# Tuning an antibody Fv against a Streptomyces acyl carrier protein

The starting design is an antibody Fv that sits across a mostly helical face of its target, an acyl carrier protein from Streptomyces.

Target: MSEITVTTGSQTLDKEELRLLVADILDLDPAEVTDEAHFVDDLDVDSLMALEIAVRLEREYEVKLAEPELASVTSLQSTHALLQDKLQEKA

Starting design: VH: EVQLVESGGGLIQPGGSLRLSCAASGFIVSYKVMSWVRQAPGKGLEWVSVIYLTGKTKYADSVKGRFTISRDNSKNTLYLQMSSLRAEDTAVYYCARERLFYFDYWGQGTMVTVSS VL: DIQMTQSPFTLSASVGDRVTITCRASQSVYNFLNWYQQKPGKAPKLLIYAASSLQSGVPSRFSGSESGTDFTLTISSLQPEDFATYYCQQSDSYPYTFGQGTKVEIK

The predicted pose of the binder on its target:
Amino acid sequence: MSEITVTTGSQTLDKEELRLLVADILDLDPAEVTDEAHFVDDLDVDSLMALEIAVRLEREYEVKLAEPELASVTSLQSTHALLQDKLQEKA
Amino acid sequence: EVQLVESGGGLIQPGGSLRLSCAASGFIVSYKVMSWVRQAPGKGLEWVSVIYLTGKTKYADSVKGRFTISRDNSKNTLYLQMSSLRAEDTAVYYCARERLFYFDYWGQGTMVTVSS
Amino acid sequence: DIQMTQSPFTLSASVGDRVTITCRASQSVYNFLNWYQQKPGKAPKLLIYAASSLQSGVPSRFSGSESGTDFTLTISSLQPEDFATYYCQQSDSYPYTFGQGTKVEIK
């Protein structure tokens, strides 16, 4: 895993920017990535791809996601909440 | 149709500066992770730089402090500003789009030759 | 930096041969390993991503596999259009690094 550094001073993560990023990762239309849609159950993401999503998020937002935190990378809503907390810790 | 077209290569003296452009069509450049990858004549591939959706950038150690990756969203174009050029920077420079940790589309490349 | 050691450097083969190219990472890269094909004067073309997933439009004679830090690209029956140089590339961490390439030539 790459070492992660803080690159922004933003305290608020734009959910719509995250939606575009998640839609890009999943190769979906942004409209399909609703706040509540479950990546695995609703959007057909397999369990190995969930790690790949987490790594992309770590790179984009320069955060480190520990193994227990990966359990929260399951929907746009839960991912946004996780990343918001991580960014505020690093700010 | 996704297309990437690099331009701006040429012959330059050591210590000189040059700006490469990569015009993108078929997608919005600021919505994708974009990289520059280079290949010296007869040699393998070397990743040079990346710019993320957030605007965060990273560079290979060999170019850090001399090269700057950027983009202009109004022109849908990726740039590589190169300064303090050295002979070892001689290469074909490709822009590449990243999808899930792989480069799914590449431009045709533009040749940069750094020679006295 | 993660070193990617590719072998062989050059491979001579005939149409119809089974070709195997190996790539070893200097540390774990999980499945963040990709394979590209490059023909002279052309940009690289993605063949395999995530160690074993076949890119859309790539013939099924191409396959990838992994065992620990060893990764293998296999062409089950070499075709005339497969004579090219092949590169592995890790995308686990920056800097992304490539193997030095394997040139597949006509025997």

Structures and outcomes alike are computed, with no assay behind them. Binder residues are marked VH or VL and numbered sequentially along each chain.

VH Phe101, in CDR-H3, lies against target Glu52, Val55, Arg56 and Arg59, while VH Arg99 and Leu100 meet the stretch around target Ile25. CDR-H2 covers target Leu21 and Arg59 through Glu62. VH Lys32 and Lys56 form salt bridges with target Asp24 and Glu62, respectively, and CDR-L3 hydrogen-bonds to target Arg59.

Each mutant is compared with the template, the best design so far.

## 1. VH Y52H, R99Y and L100Y

Problem: How does this mutant bind compared with the template?

Solution: It is predicted to bind more weakly. In the template, VH Tyr52 rests on target Arg59 and Glu60, VH Arg99 hydrogen-bonds to the backbone of target Asp24 and Ile25, and VH Leu100 touches that isoleucine. Two new rings may crowd CDR-H3, but the mutant has no reliable pose to check.

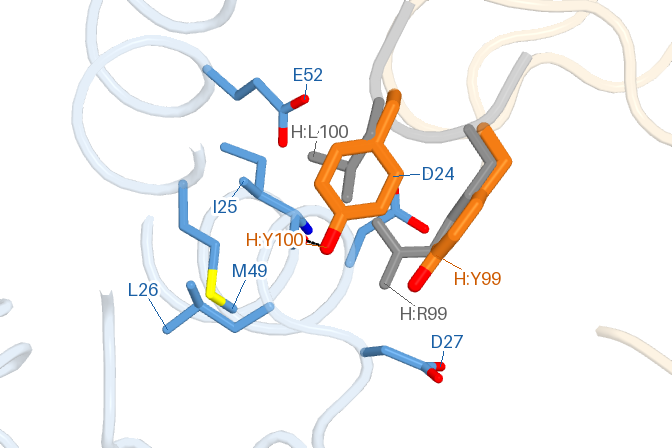
VH R99Y and L100Y near target Asp24, Ile25 and Asp27, with old side chains gray, new ones orange and target residues blue. Only one of the repeated predictions is pictured each time, with dashes for its possible hydrogen bonds; only those that persist from model to model count as bonds in the text.

## 2. VH L100I and F101V

Problem: Would you keep this mutant or drop it?

Solution: Drop it; predicted binding suffers, and its placement is uncertain. Valine is probably too short to replace VH Phe101 across target Glu52, Val55, Arg56 and Arg59, though the altered branching at VH 100, beside target Ile25, could also matter.

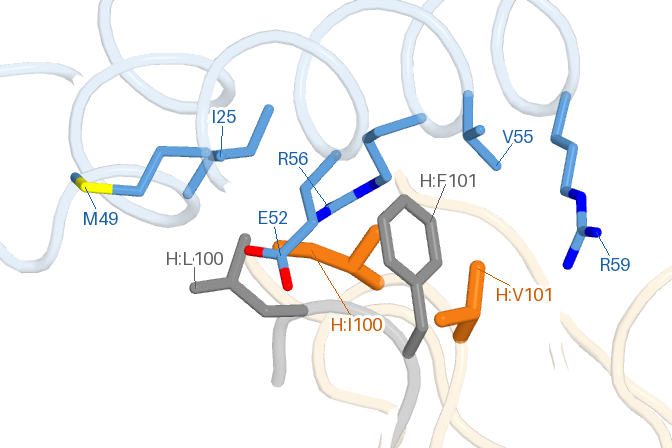
VH L100I and F101V with target Ile25, Glu52, Val55, Arg56 and Arg59.

## 3. VH Y31V and L53R, VL F32N

Problem: Should I worry that these mutations might wreck binding?

Solution: Yes, binding is predicted to worsen. VH Tyr31, VH Leu53 and VL Phe32 cover target Leu20, Leu21 and Val55, respectively. Changing three hydrophobic contacts at once may cost too much, but no dependable pose shows which matters.

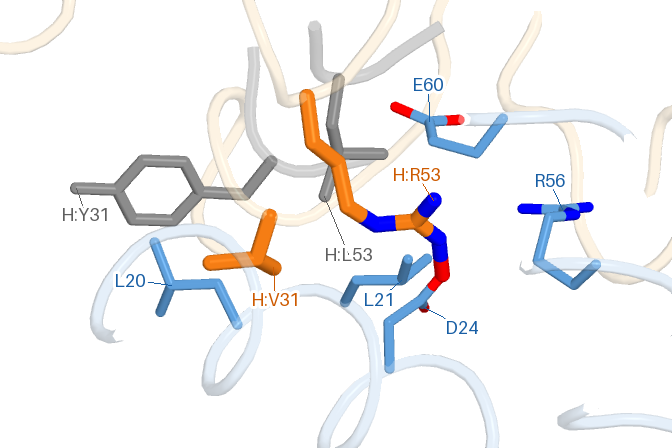
VH Y31V and L53R near target Leu20, Leu21 and Glu60.

## 4. VH V33I and F101L

Problem: How does this pair compare with the template?

Solution: Modelled binding is weaker, with no settled pose. VH Val33 only grazes target Arg56 and Glu60. Leucine at VH 101 stays hydrophobic but may fit the target helix less well than the flat ring; the two effects cannot be separated.

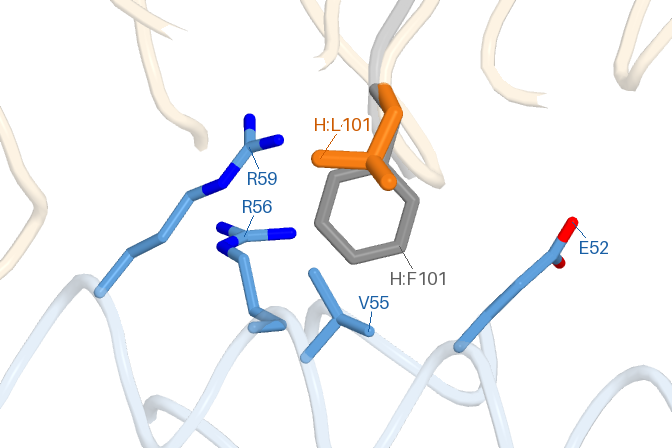
VH F101L with target Glu52, Val55, Arg56 and Arg59.

## 5. VH L53K and K58A, VL S93G

Problem: Is this mutant worth keeping?

Solution: No; predicted binding falls, and the pose is uncertain. VH Lys58 and VL Ser93 have little contact to lose, whereas VH Leu53 sits on target Leu21. As in mutant 3, a positive charge may be unwelcome at that nonpolar spot.

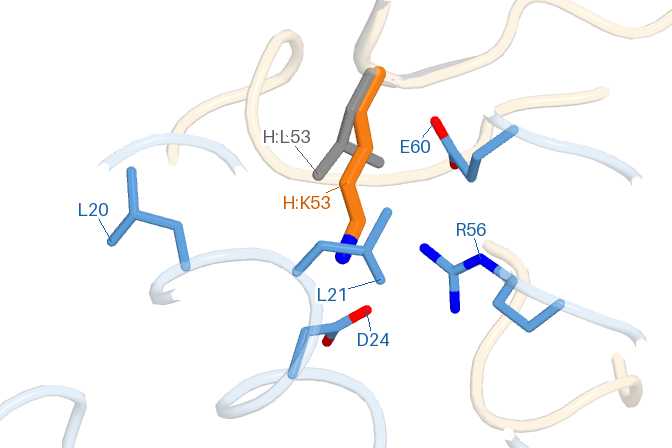
VH L53K, overlaid on the template's pose, near target Leu20, Leu21 and Glu60.

## 6. VH L53A and VL S93N

Problem: Could these mutations harm binding?

Solution: They seem to leave predicted binding alone, so the template stays. VH Ala53 loses the contact with target Leu21, and VL Asn93 makes no lasting contact. The pose shifts, shedding some packing by VH Tyr52, Leu100 and Phe101, while VH Lys56 gains a possibly compensating hydrogen bond to the backbone of target Glu60.

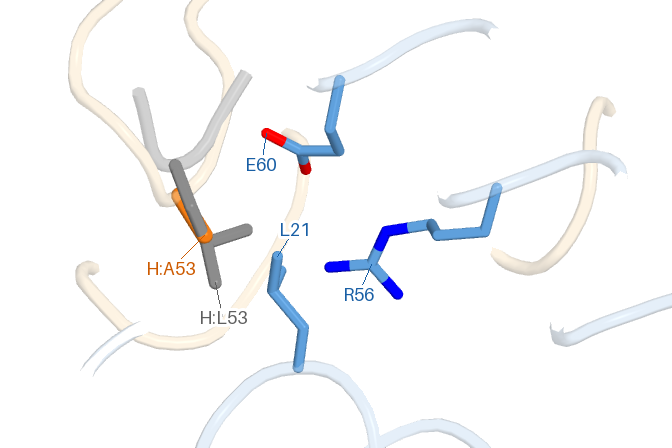
VH L53A with target Leu21, Arg56 and Glu60.

## 7. VL N31Y and F32N

Problem: How well does this mutant bind relative to the template?

Solution: Less tightly, by prediction, and without a trustworthy pose. VL Asn31 has no steady contact, while VL Phe32 leans on target Val55. A small amide may cover that valine poorly, and a ring one position earlier may be no substitute.

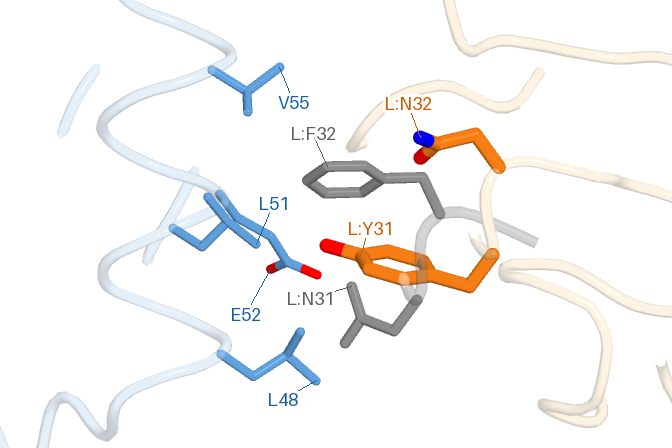
VL N31Y and F32N near target Leu48, Leu51, Glu52 and Val55.

## 8. VH Y31F and VL Y96M

Problem: Keep this pair or drop it?

Solution: Drop it; binding is expected to suffer. VH Phe31 retains a ring for target Leu20, but methionine cannot reproduce the hydrogen bond from VL Tyr96 to target Arg59. That loss is a plausible cause, though the mutant's placement is unresolved.

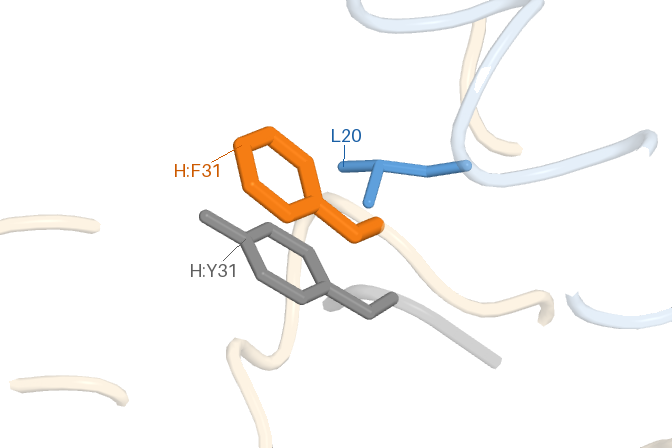
VH Y31F beside target Leu20.

## 9. VH K58Y and VL Y30S

Problem: Should I be concerned about these mutations?

Solution: No, they greatly enhance predicted binding, and this mutant becomes the template. Where VH Lys58 made no steady contact, tyrosine hydrogen-bonds to the backbone of target Arg59. VH Val33 and Tyr52 gain packing on target Arg56, and VH Leu53 on target Glu17. VL 30 has no steady contact before or after, so the tyrosine is the likelier contributor, though it is not tested alone.

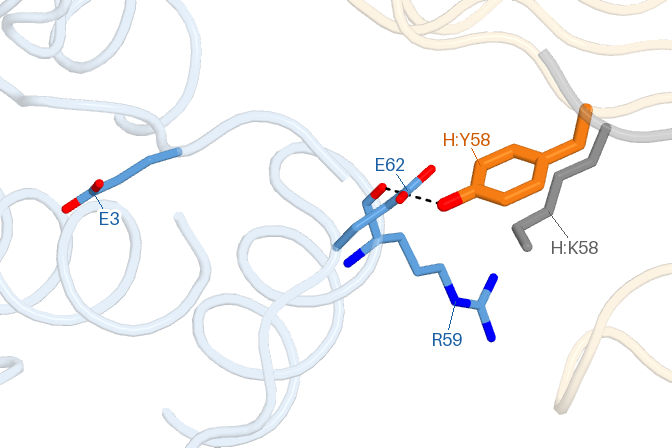
VH K58Y with target Glu3, Arg59 and Glu62.

## 10. VH L100V, VL F32R and S53N

Problem: How does this mutant's binding compare?

Solution: It is predicted to bind about as the template does, and is not carried forward. VH Val100 preserves leucine's contacts with target Ile25 and Glu52. VL Arg32 lies against target Val55, which the phenylalanine only brushes in this template, but brings a like charge near target Arg59; these effects may cancel. VL 53 stays off the interface.

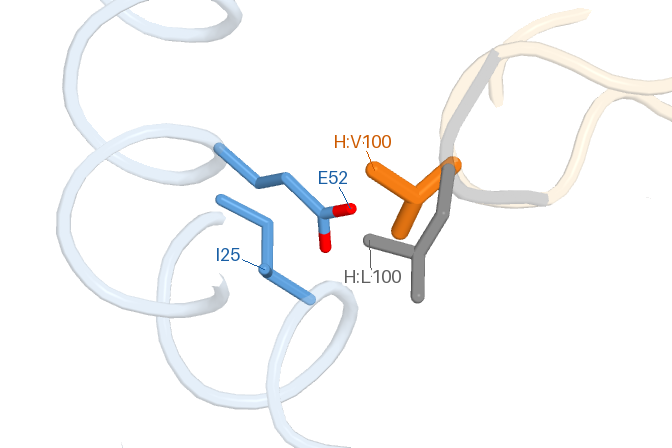
VH L100V beside target Ile25 and Glu52.

## 11. VH Y31D and Y52W

Problem: Would you carry this pair forward?

Solution: No; predicted binding drops sharply, and no credible pose emerges. Aspartate at VH 31 offers little to target Leu20 and adds negative charge against an acidic protein. Tryptophan may also be too bulky where VH Tyr52 fits against target Arg56, Arg59 and Glu60.

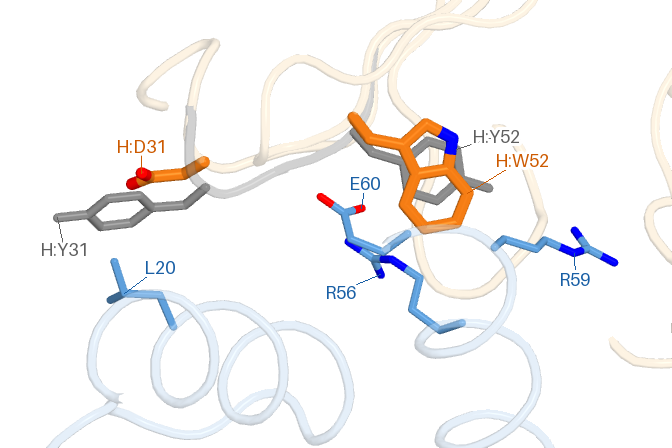
VH Y31D and Y52W with target Leu20, Arg56, Arg59 and Glu60.

## 12. VH L53I, K56A and Y58H

Problem: Do these mutations put binding at risk?

Solution: Yes, modelled binding weakens. VH Ile53 still packs on target Leu21 and keeps its backbone hydrogen bond to target Glu60. However, VH Ala56 gives up the salt bridge with target Glu62, and VH His58, shorter than tyrosine, loses the bond to the backbone of target Arg59. VH Val33 and Tyr52 also lose their packing on target Arg56. Any of these losses could contribute.

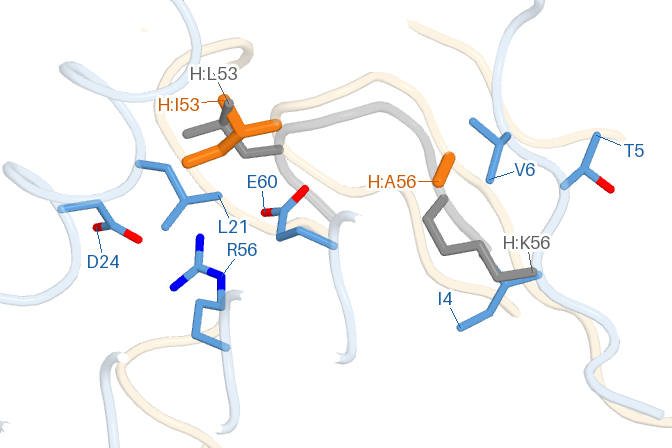
VH L53I and K56A near target Leu21, Asp24 and Glu60.

## 13. VH F101M and VL S91R

Problem: How does this mutant measure up to the template?

Solution: Predicted binding is about the same, so the template stands. Flexible VH Met101 covers target Glu52 and Val55 but not Arg56 or Arg59, and VH Leu100 leaves target Ile25. VL Arg91 keeps its backbone hydrogen bond to target Arg59 despite their like charges. New packing of VL Tyr96 on that arginine may offset the losses.

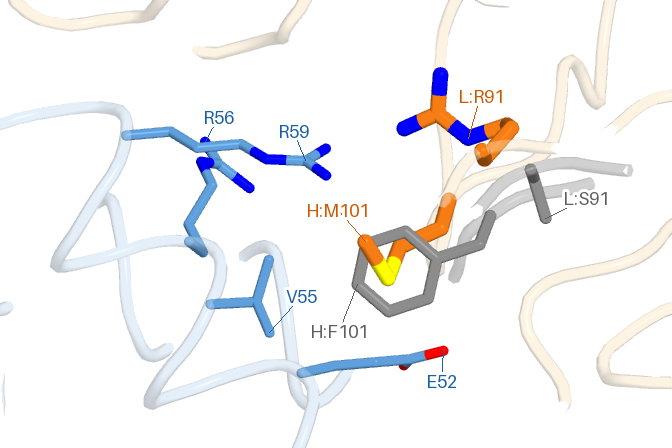
VH F101M and VL S91R with target Glu52, Val55, Arg56 and Arg59.

## 14. VH Y52H and F101R

Problem: Should this mutant be kept or dropped?

Solution: Drop it; computed binding is far weaker, with no reliable pose. The original rings both lie against target Arg56 and Arg59. Arginine at VH 101 would place a positive charge beside those two, and histidine at VH 52 may add to the cost.

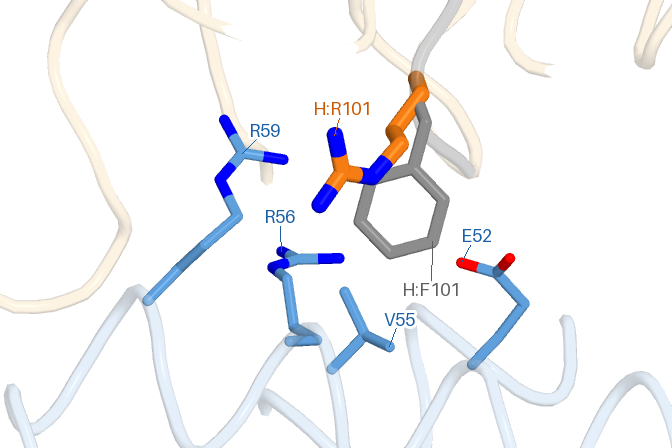
VH F101R with target Glu52, Val55, Arg56 and Arg59.

## 15. VH Y31R and L100N

Problem: Should I worry about this pair?

Solution: No, binding is predicted to improve greatly, making this the new template. VH Arg31 maintains the packing on target Leu20, and its charge may suit the acidic target. VH Asn100 gives up contact with target Glu52 but still touches target Ile25 and hydrogen-bonds to its backbone, which a leucine side chain cannot do. VH Arg99 gains contact with target Asp27, while VH Val33 leaves target Arg56. Either mutation could drive the gain.

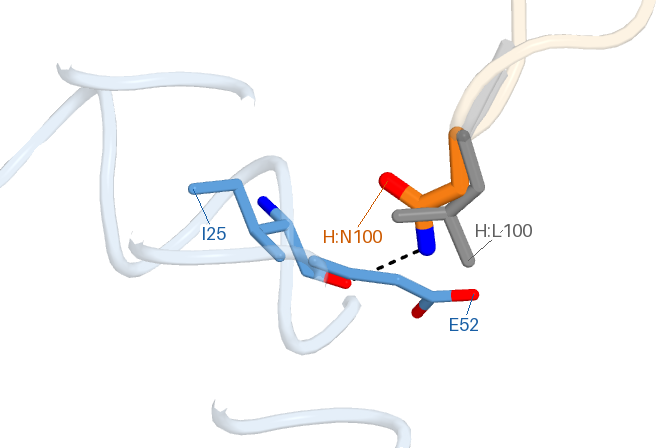
VH L100N beside target Ile25 and Glu52.

## 16. VH Y52V and VL Y94F

Problem: How does this mutant bind next to the template?

Solution: It is predicted to bind far more weakly. VH Val52 retains only target Glu60 of tyrosine's three partners. VL Phe94 still packs on target Arg59, but the backbones of VL Ser91 and Asp92 lose their hydrogen bonds to it. New polar contacts, including a salt bridge from VH Glu98 to that arginine, apparently do not compensate.

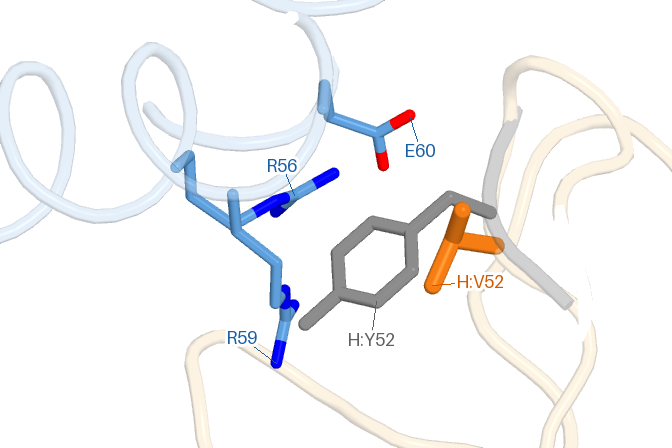
VH Y52V with target Arg56, Arg59 and Glu60.

## 17. VH Y52V, L53I and K56A

Problem: Would you keep these three mutations?

Solution: Keep them; predicted binding improves, and this becomes the template. VH Val52 rests on target Glu60 alone, VH Ile53 holds target Leu21 and Glu60, and VH Ala56 touches target Glu62 without a salt bridge. VH Asn100 trades packing on target Ile25 for a hydrogen bond to target Arg56, while VL Asn31 and Phe32 reach target Leu48 and Glu52, respectively. A trimmer CDR-H2 may let the Fv settle differently.

All three mutations appeared in weaker mutants, so context matters. This suggests that VH Y58H hurt mutant 12 and VL Y94F hurt mutant 16, though neither is isolated.

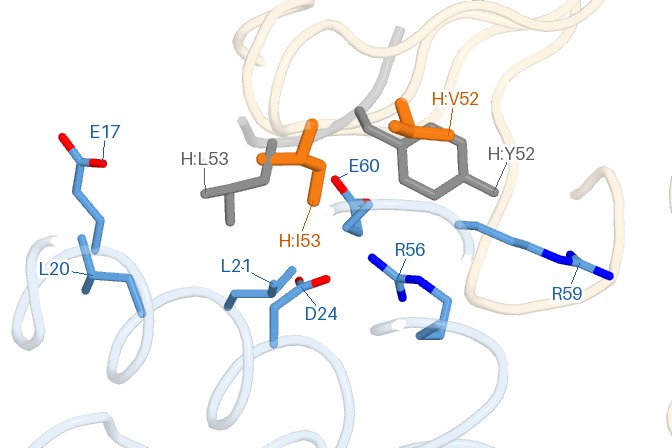
VH Y52V and L53I near target Leu21, Arg56, Arg59 and Glu60.

## 18. VH N100F and VL Y94Q

Problem: Might these mutations damage binding?

Solution: Yes, predicted binding worsens greatly, and the template stays. VH Phe100 packs on target Ile25 and Met49 but forfeits both of asparagine's hydrogen bonds. VL Gln94 still touches target Arg59, yet the pose shifts and VL Asn31 leaves target Leu48. As in mutant 16, target Arg59 pairs with VH Glu98 and loses the backbones of VL Ser91 and Asp92, hinting that VL Tyr94 helps position it.

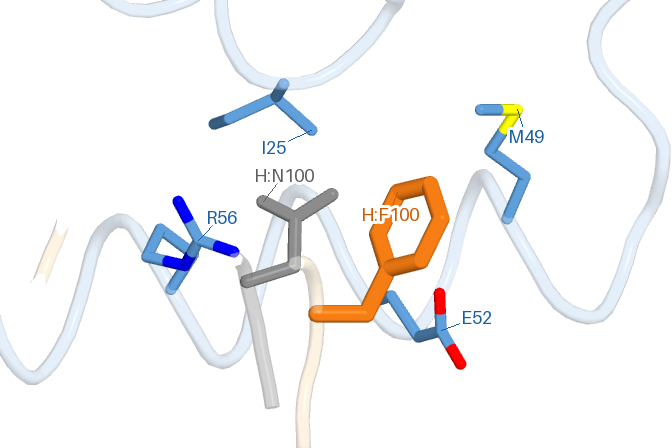
VH N100F with target Ile25, Met49, Glu52 and Arg56.

## The resulting design

Mutant 17 is the best overall, with a confidently modelled interface and far better predicted binding than the start. It carries VH Y31R, Y52V, L53I, K56A, K58Y and L100N, plus VL Y30S.

Final design: VH: EVQLVESGGGLIQPGGSLRLSCAASGFIVSRKVMSWVRQAPGKGLEWVSVIVITGATYYADSVKGRFTISRDNSKNTLYLQMSSLRAEDTAVYYCARERNFYFDYWGQGTMVTVSS VL: DIQMTQSPFTLSASVGDRVTITCRASQSVSNFLNWYQQKPGKAPKLLIYAASSLQSGVPSRFSGSESGTDFTLTISSLQPEDFATYYCQQSDSYPYTFGQGTKVEIK

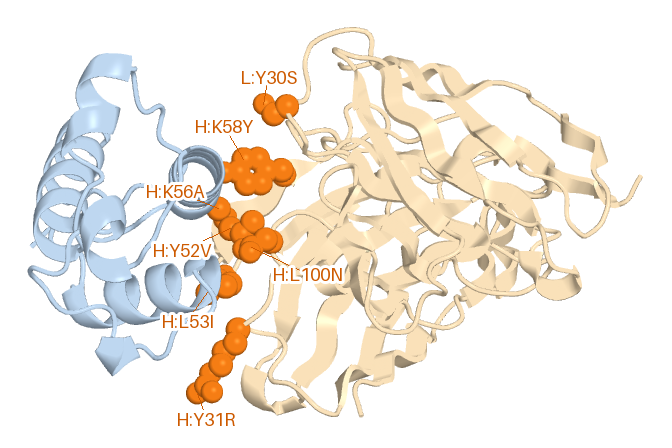
The whole final complex, with the target pale blue, the binder pale orange and side chains that differ from the start as orange spheres.

## What this target wants

The predictions favor surrounding target Arg59, with tyrosines at VH 58, VL 94 and VL 96 and hydrogen bonds from the backbones of VL 91 and 92. Along the same helix they favor phenylalanine at VH 101, with methionine tolerated in one combination.

Around target Asp24, Ile25 and Asp27, they favor polar partners: salt bridges from VH Lys32 and Arg99, and a compact hydrogen-bonding asparagine at VH 100. CDR-H2 does best with valine at VH 52, isoleucine at VH 53 against target Leu21, and alanine at VH 56, while VH Thr54 hydrogen-bonds to target Glu60. The salt bridge to target Glu62 appears dispensable. VL Asn31 and Phe32 cover target Leu48 and Leu51.

The predictions argue against rings at VH 100, positive charge at VH 53 or 101, aspartate at VH 31, histidine or tryptophan at VH 52, asparagine at VL 32, and replacing the three tyrosines around target Arg59. Every mutant combines mutations, so each preference is an inference.